The binder covers a surface on a Streptomyces helix-turn-helix transcriptional regulator that combines an exposed strand, aromatic and basic side chains beside it, and an alanine-rich helix. The starting design, a 94-residue minibinder, pairs its fourth strand with the target's strand and lays its sheet across the neighbouring helices. All structures and outcomes here come from computation, and no affinity has been measured.

The target sequence is: MNPPTPPTEYSEAFGPWLGRQLRRAGMSQADLADQLGTTRATVSAWITGRAQPHAETRARIAAALATTKPC

The starting design is: MSLSKLKMVDIRAELTPKDGKKESRYFIVQIIDNEVTILFEDGKVTIFEAETIEEAGERIFKILRRKYKGYKPETIKEAVDRLVKELEELAKES

Computed backbone of the complex, before any changes:
């Protein structure tokens, strides 16, 4: 059984994307929450789709991901 | 131009519907290695791979043309050209 070849272009919801970005960056949900001045529960809700961040919050999230951990 | 470095560009684009007034739209492009991600203002994320900045720009233009169907293509092209220019400038600093 071989995994299917990934498409050259695909879309996904914000939550799954955020979860993957945290793993890639080596950031915990708590790390992101601290950077944004929010709670781990809120970040968890975004990742699971129980809550949706507003556009401004999504921009702050992307900026935090582009800025790796301090140092 | 290599896409091997992390880059992020946020764009406020003024896109004009064919039958309406210009609209300000916001999106973010993130590049990690050869993976290009567009984060749209409605929360949707589109992902693809590209080897060069030129290839990424062409793919982004096609994606935006589909997402903003019914908008003047020249306004989409202007937004993409600005994005590509910013990416090229970031690449020069490495």
């Amino acid at each position: 059984m071989n995994p299917p070849t990934p498409p050259t272009e695909y879309s996904e919801a914000f939550g799954p994307w955020l979860g993957r970005q945290l793993r890639r960056a080596g950031m915990s949900q708590a790390d992101l929450a601290d950077q944004l001045g929010t709670t781990r529960a809120t970040v968890s809700a975004w990742i699971t789709g129980r809550a949706q961040p507003h556009a401004e919050t999504r921009a702050r999230i992307a900026a935090a991901l582009a800025t790796t951990k301090p140092c | 131009m290599s896409l091997s470095k992390l880059k992020m560009v946020d764009i406020r684009a003024e896109l004009t519907p064919k039958d309406g007034k210009k609209e300000s739209r916001y999106f973010i492009v993130q590049i990690i290695d050869n993976e290009v991600t567009i984060l749209f203002e409605d929360g949707k994320v589109t992902i693809f791979e590209a080897e060069t900045i030129e290839e990424a720009g062409e793919r982004i233009f096609k994606i935006l043309r589909r997402k903003y169907k019914g908008y003047k293509p020249e306004t989409i092209k202007e937004a993409v050209d600005r994005l590509v220019k910013e990416l090229e400038e970031l690449a020069k600093e490495s």

Every mutation is in the binder. Each step is compared with the parent sequence, the best design so far, which changes only when a variant is predicted to surpass it.

The first step combines leucine 39 to tyrosine with isoleucine 47 to valine, and the variant may well bind far less tightly than the parent sequence. The binder's Leu39 originally rests on target Phe14 and Trp17, while its Ile47 packs against target Tyr10 and Glu12 and hydrogen bonds to Tyr10 through the backbone. No reliable arrangement emerges for the variant. Tyrosine may crowd the aromatic patch, although valine could share the blame.

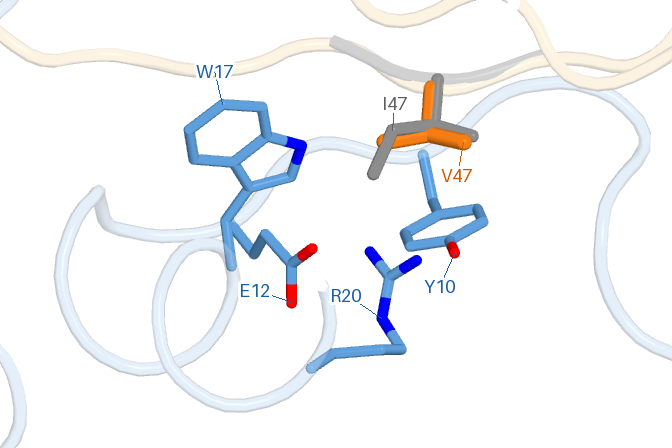
Isoleucine 47 to valine, overlaid on the earlier pose near target Tyr10, Glu12, Trp17 and Arg20, with the old side chain gray, the new one orange and target residues blue. Throughout, dashed lines are the polar contacts of just the one model drawn; a bond that most other predictions lack is treated as absent in the text.

Methionine 8 to glutamate with isoleucine 47 to phenylalanine likely makes a poorer binder. The binder's Met8 lies on target Ala62, Ala63 and Ala66, whose methyl groups offer a carboxylate no partner. That mismatch or the ring at position 47 could be responsible, but the complex is too uncertain to inspect.

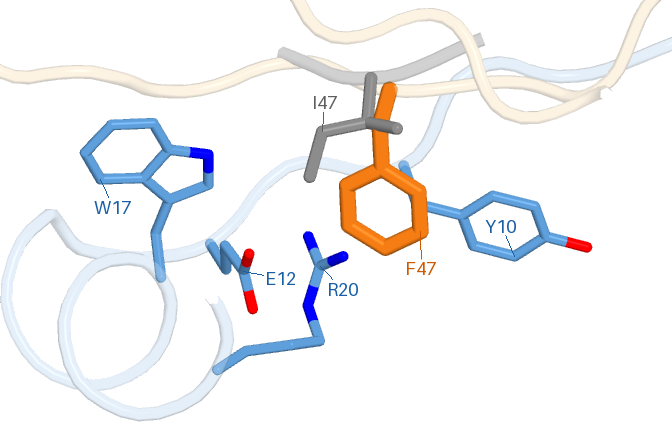
Isoleucine 47 to phenylalanine beside target Tyr10, Glu12, Trp17 and Arg20.

With methionine 8 to histidine, glutamate 41 to phenylalanine and isoleucine 47 to arginine, predicted affinity worsens sharply. Two nonpolar contact residues become polar, and the loop residue whose backbone bonds to target Arg58 becomes aromatic. The binder again cannot be placed with confidence, so these effects remain entangled.

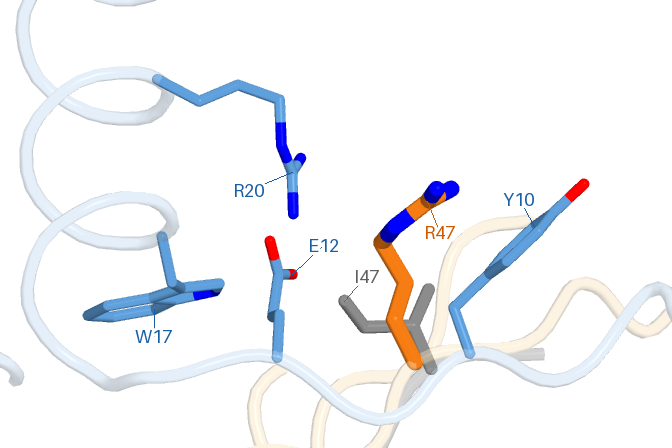
Isoleucine 47 to arginine beside target Tyr10, Glu12, Trp17 and Arg20.

Methionine 8 to tyrosine with glutamate 35 to tyrosine is thought to leave the design less able to bind. The binder's Glu35 forms salt bridges with target Arg20 and Arg24, which tyrosine cannot reproduce, and a rigid ring may fit the alanines poorly. Without a dependable model, both explanations are conjecture.

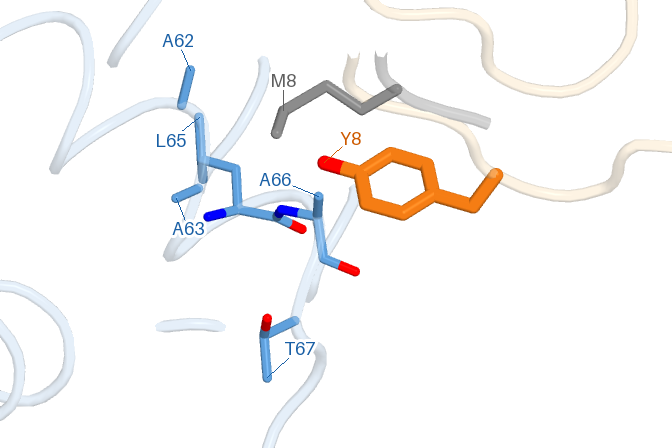
Methionine 8 to tyrosine, overlaid on the earlier pose near target Ala62, Ala63 and Ala66.

Under isoleucine 63 to valine and lysine 69 to alanine, predicted affinity holds about steady. The binder's Ile63 packs against target Glu9, which the shorter valine only grazes, and position 69 has no lasting contact in either form. Close packing at position 63 therefore seems dispensable.

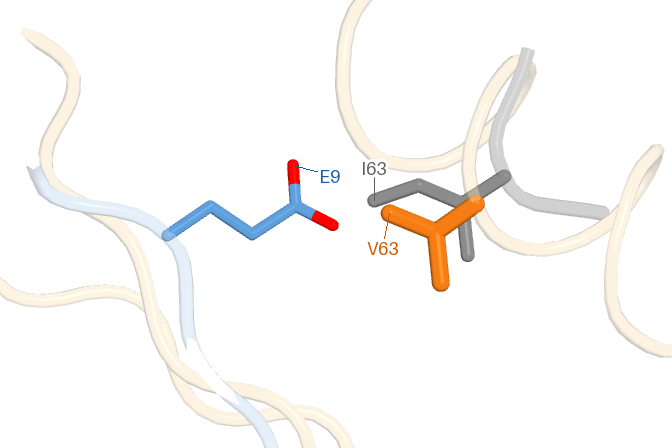
Isoleucine 63 to valine beside target Glu9.

Leucine 6 to methionine with isoleucine 47 to methionine is expected to be roughly neutral for binding. The binder's Met6 reaches target Leu65 and Ala66, where leucine makes no persistent contact. Its Met47 keeps the earlier interactions and adds target Trp17. The extra packing brings no evident gain, perhaps because flexible side chains are costly to immobilise, and the starting design remains the parent sequence.

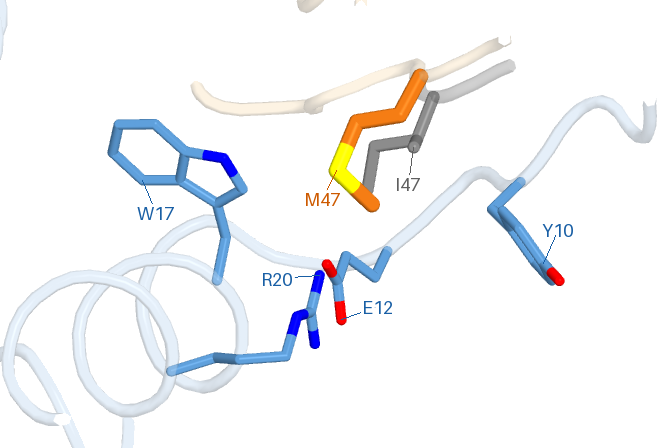
Isoleucine 47 to methionine beside target Tyr10, Glu12, Trp17 and Arg20.

Taken together, glutamate 41 to aspartate and isoleucine 47 to threonine may well tighten binding. The binder's Asp41 loses the backbone bond to target Arg58, while its Thr47 keeps the bond to target Tyr10 but packs less than isoleucine. Elsewhere, the binder's Gln30 gains packing on target Trp17 and a hydrogen bond to the backbone of Ala62. The local losses do not explain the gain, which may reflect a better seating of the sheet. Both mutations enter the parent sequence.

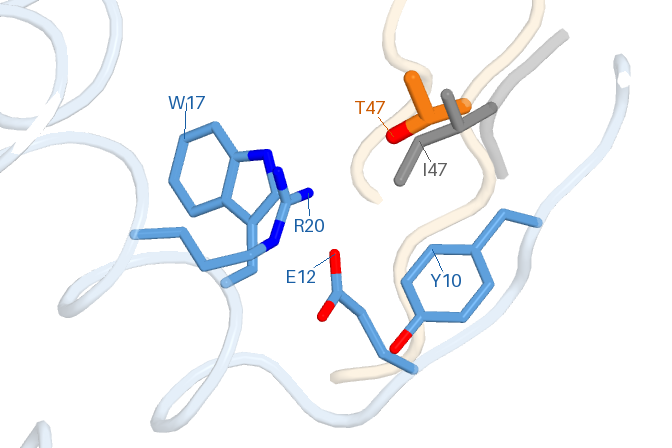
Isoleucine 47 to threonine beside target Tyr10, Glu12, Trp17 and Arg20.

Methionine 8 to valine, aspartate 10 to methionine and isoleucine 38 to valine likely give a better binder. The binder's Met8, by now packing only on target Ala63, yields to a valine that covers Ala62 as well. Its Asp10 merely brushes target Ala59, whereas Met10 packs on Ala55. Position 38 stays out of contact, and the binder's Lys7 and Gln30 lose packing on target Ala66 and Trp17, respectively. Nonpolar side chains plausibly suit the alanine face, though no single mutation can be credited. All three are carried forward.

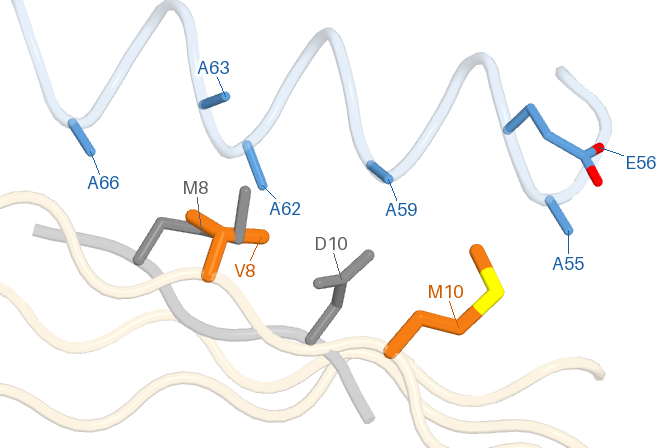
Methionine 8 to valine and aspartate 10 to methionine facing target Ala55, Ala59, Ala62 and Ala63.

For tyrosine 26 to tryptophan with threonine 37 to methionine, modelled affinity worsens. The new residues keep their respective target partners, Ala55 and Trp17, but the binder's Val8 loses target Ala63 and its Ile32 loses Ala66. The added bulk may lift the sheet away from the helix.

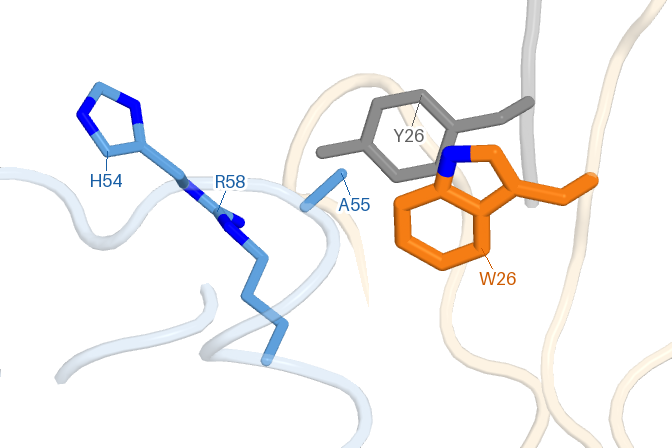
Tyrosine 26 to tryptophan beside target His54, Ala55 and Arg58.

Leucine 6 to serine, leucine 39 to valine and glycine 43 to serine are thought to leave the design far less able to bind. Position 6 remains marginal, and the binder's Val39 keeps target Phe14 but loses Trp17. Its Ser43 retains glycine's backbone bond to target Phe14 and adds a hydrogen bond to Gln52, while its Leu3 gains target Ala25. However, binder Val8, Met10 and Gln30 all lose contacts along the alanine-rich helix, suggesting that peripheral gains cannot repay a looser centre.

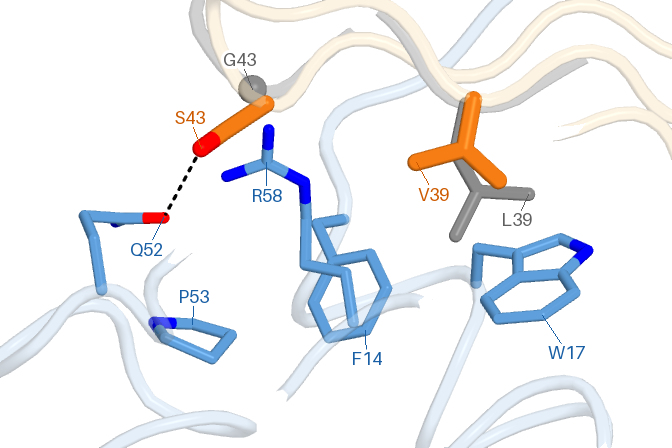
Glycine 43 to serine and leucine 39 to valine near target Phe14, Trp17, Gln52 and Arg58.

Under methionine 10 to valine, arginine 12 to histidine and phenylalanine 48 to tyrosine, predicted affinity goes down. The binder's Val10 gives up the packing on target Ala55 and only skims Ala59, and its His12 loses arginine's faint contact with Ala55. Tyrosine packs on target Glu9 as phenylalanine does, so lost reach on the binder's first strand seems the likelier cause.

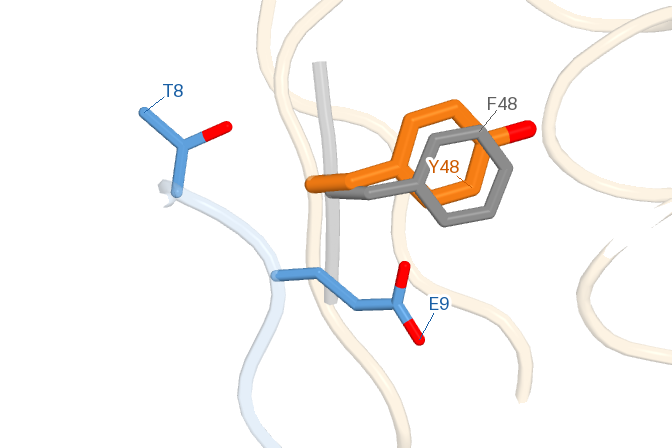
Phenylalanine 48 to tyrosine beside target Thr8 and Glu9.

Valine 8 to tryptophan with glycine 43 to methionine is predicted to hurt binding badly. The binder's Trp8 keeps target Ala62 and trades Ala63 for Ala66. Its Met43 preserves the backbone bond and packs on target Phe14, Gln52, Pro53 and Arg58. Yet binder Met10, Gln30 and Ile32 lose their holds on target Ala55, Ala62 and Ala66, as though the larger residues prop the surfaces apart.

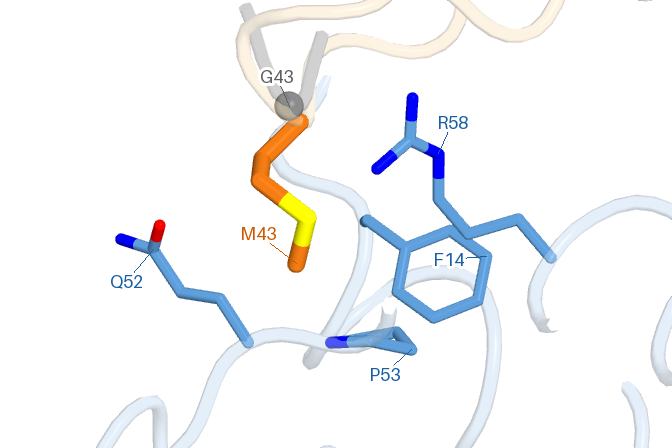
Glycine 43 to methionine among target Phe14, Gln52, Pro53 and Arg58.

The variant with tyrosine 26 to valine and leucine 39 to tryptophan may well bind much less tightly. The binder's Val26 scarcely reaches target Ala55, and its Trp39 keeps target Phe14 but exchanges Trp17 for Arg58. Binder Val45 gains packing on target Glu12, while binder Val8 loses Ala63 and Gln30 loses its bond to Ala62. Like tyrosine earlier, tryptophan may be too large for position 39.

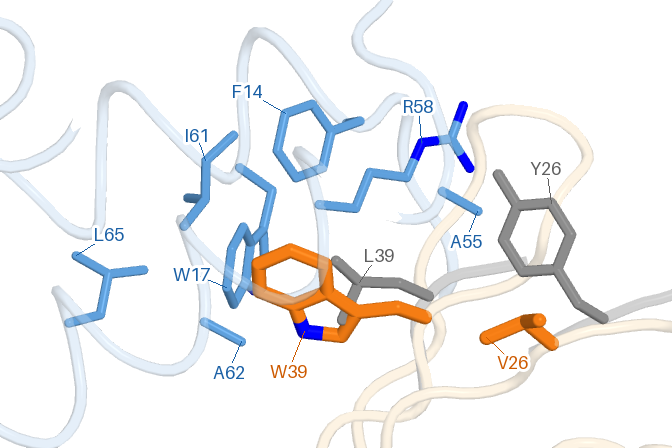
Leucine 39 to tryptophan and tyrosine 26 to valine near target Phe14, Trp17, Ala55 and Arg58.

Tyrosine 26 to arginine, lysine 44 to asparagine and arginine 59 to proline likely produce a far poorer binder. The binder's Arg26 only brushes target Ala55 and Glu56, and position 44 stays at the fringe of target Glu12. Proline removes a hydrogen bond to the backbone of target Thr8 and may distort the binder's helix. A new salt bridge and backbone bond between binder Asp41 and target Arg58 apparently cannot compensate.

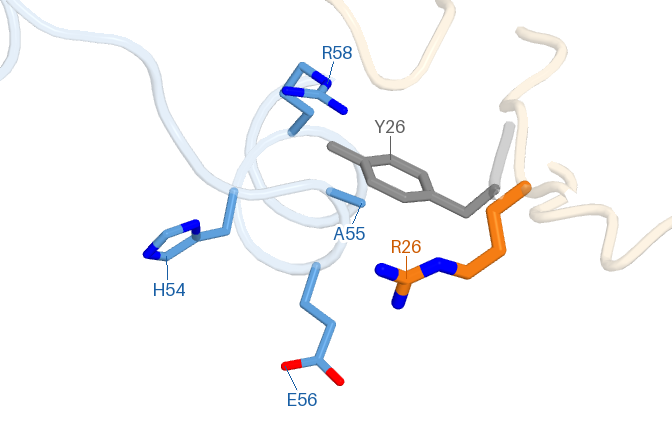
Tyrosine 26 to arginine beside target His54, Ala55, Glu56 and Arg58.

With glycine 43 to histidine and isoleucine 63 to aspartate, computed affinity worsens greatly. The binder's His43 keeps the backbone bond, packs on target Gln52 and hydrogen bonds to Arg58. Its Asp63 loses contact with target Glu9, possibly through charge repulsion. The whole binder shifts, and its Met10, Thr46 and Thr47 lose interactions with target Ala55, Ser11 and Tyr10. Each replacement of Gly43 thus adds local contacts while others vanish, hinting that any side chain there displaces the sheet.

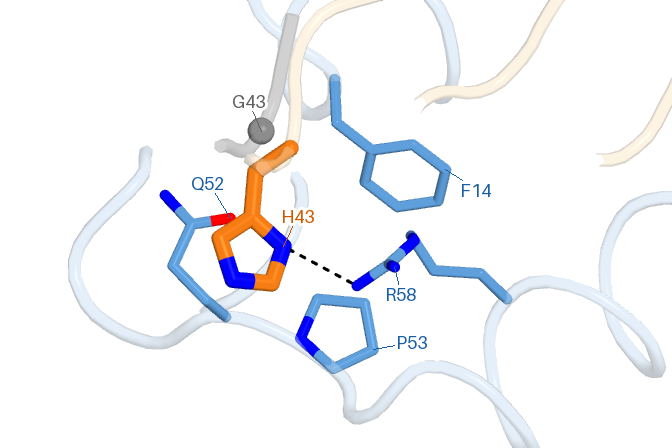
Glycine 43 to histidine among target Phe14, Gln52, Pro53 and Arg58.

Glutamine 30 to aspartate with arginine 59 to tyrosine is thought to weaken binding severely. The shorter aspartate cannot donate glutamine's hydrogen bond to the backbone of target Ala62 and only grazes Trp17. The tyrosine exchanges the bond to target Thr8 for packing and a hydrogen bond with Glu9. Binder Glu35, Asp41 and Val45 gain contacts, but binder Met10, Ile28 and Ile32 let go of target Ala55, Arg58 and Ala66, suggesting that Gln30 helps anchor this side of the sheet.

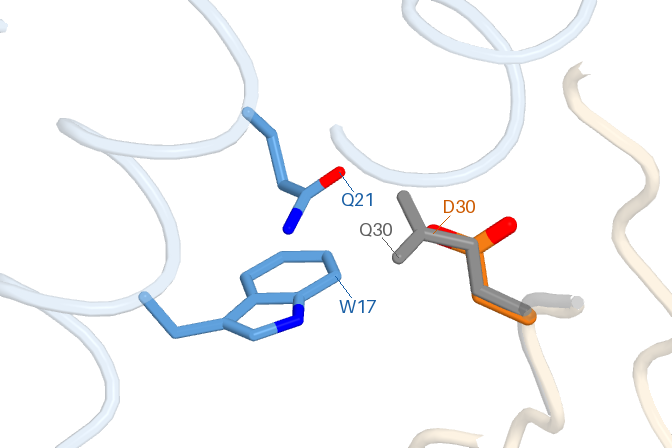
Glutamine 30 to aspartate near target Trp17 and Gln21, with the old binder overlaid on the new pose.

Under leucine 6 to proline and leucine 39 to isoleucine, predicted affinity rises greatly. The binder's Pro6 packs on target Ala66, whereas leucine only skims Ala63 and Thr67, and its Ile39 retains both target Phe14 and Trp17. Proline may stiffen the loop, and isoleucine favours a strand at the same volume as leucine, but their contributions cannot be separated. Both mutations are kept.

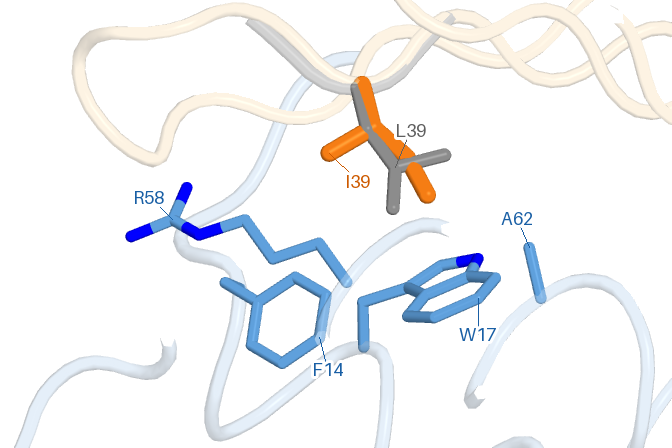
Leucine 39 to isoleucine among target Phe14, Trp17, Arg58 and Ala62.

This variant is the best design overall, with a confidently modelled interface and predicted binding far better than that of the start. It carries Pro6, Val8, Met10, Val38, Ile39, Asp41 and Thr47.

Its sequence is: MSLSKPKVVMIRAELTPKDGKKESRYFIVQIIDNEVTVIFDDGKVTTFEAETIEEAGERIFKILRRKYKGYKPETIKEAVDRLVKELEELAKES

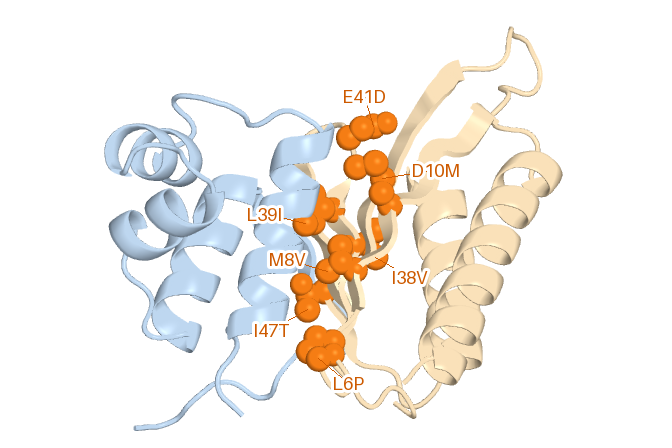
The final complex, with the target pale blue, the binder pale orange and side chains that differ from the start as orange spheres.

For this target, the predictions favor a close-lying sheet whose Gly43, Val45 and Thr47 pair through the backbone with target Phe14, Glu12 and Tyr10. The aromatic patch of target Phe14 and Trp17 suits a medium aliphatic residue at binder position 39, flanked by Thr37 and Val45. The alanine-rich helix suits compact nonpolar residues at binder positions 6 and 8, longer reach from Met10 and Tyr26, packing from Ile28 and Ile32, and a hydrogen bond donor at position 30. At the rim, binder Arg59 and Arg66 complement target Glu9, binder Arg12 meets Glu56, and binder Glu35 meets Arg24.

The predictions disfavor aromatic or charged residues at binder position 8, large rings or a shortened side chain at 39, any side chain at 43, and acidic residues at 30 or 63. Because every step combines mutations, these preferences are inferences, but together they suggest that a new local contact is worth little if it unseats the rest of the sheet.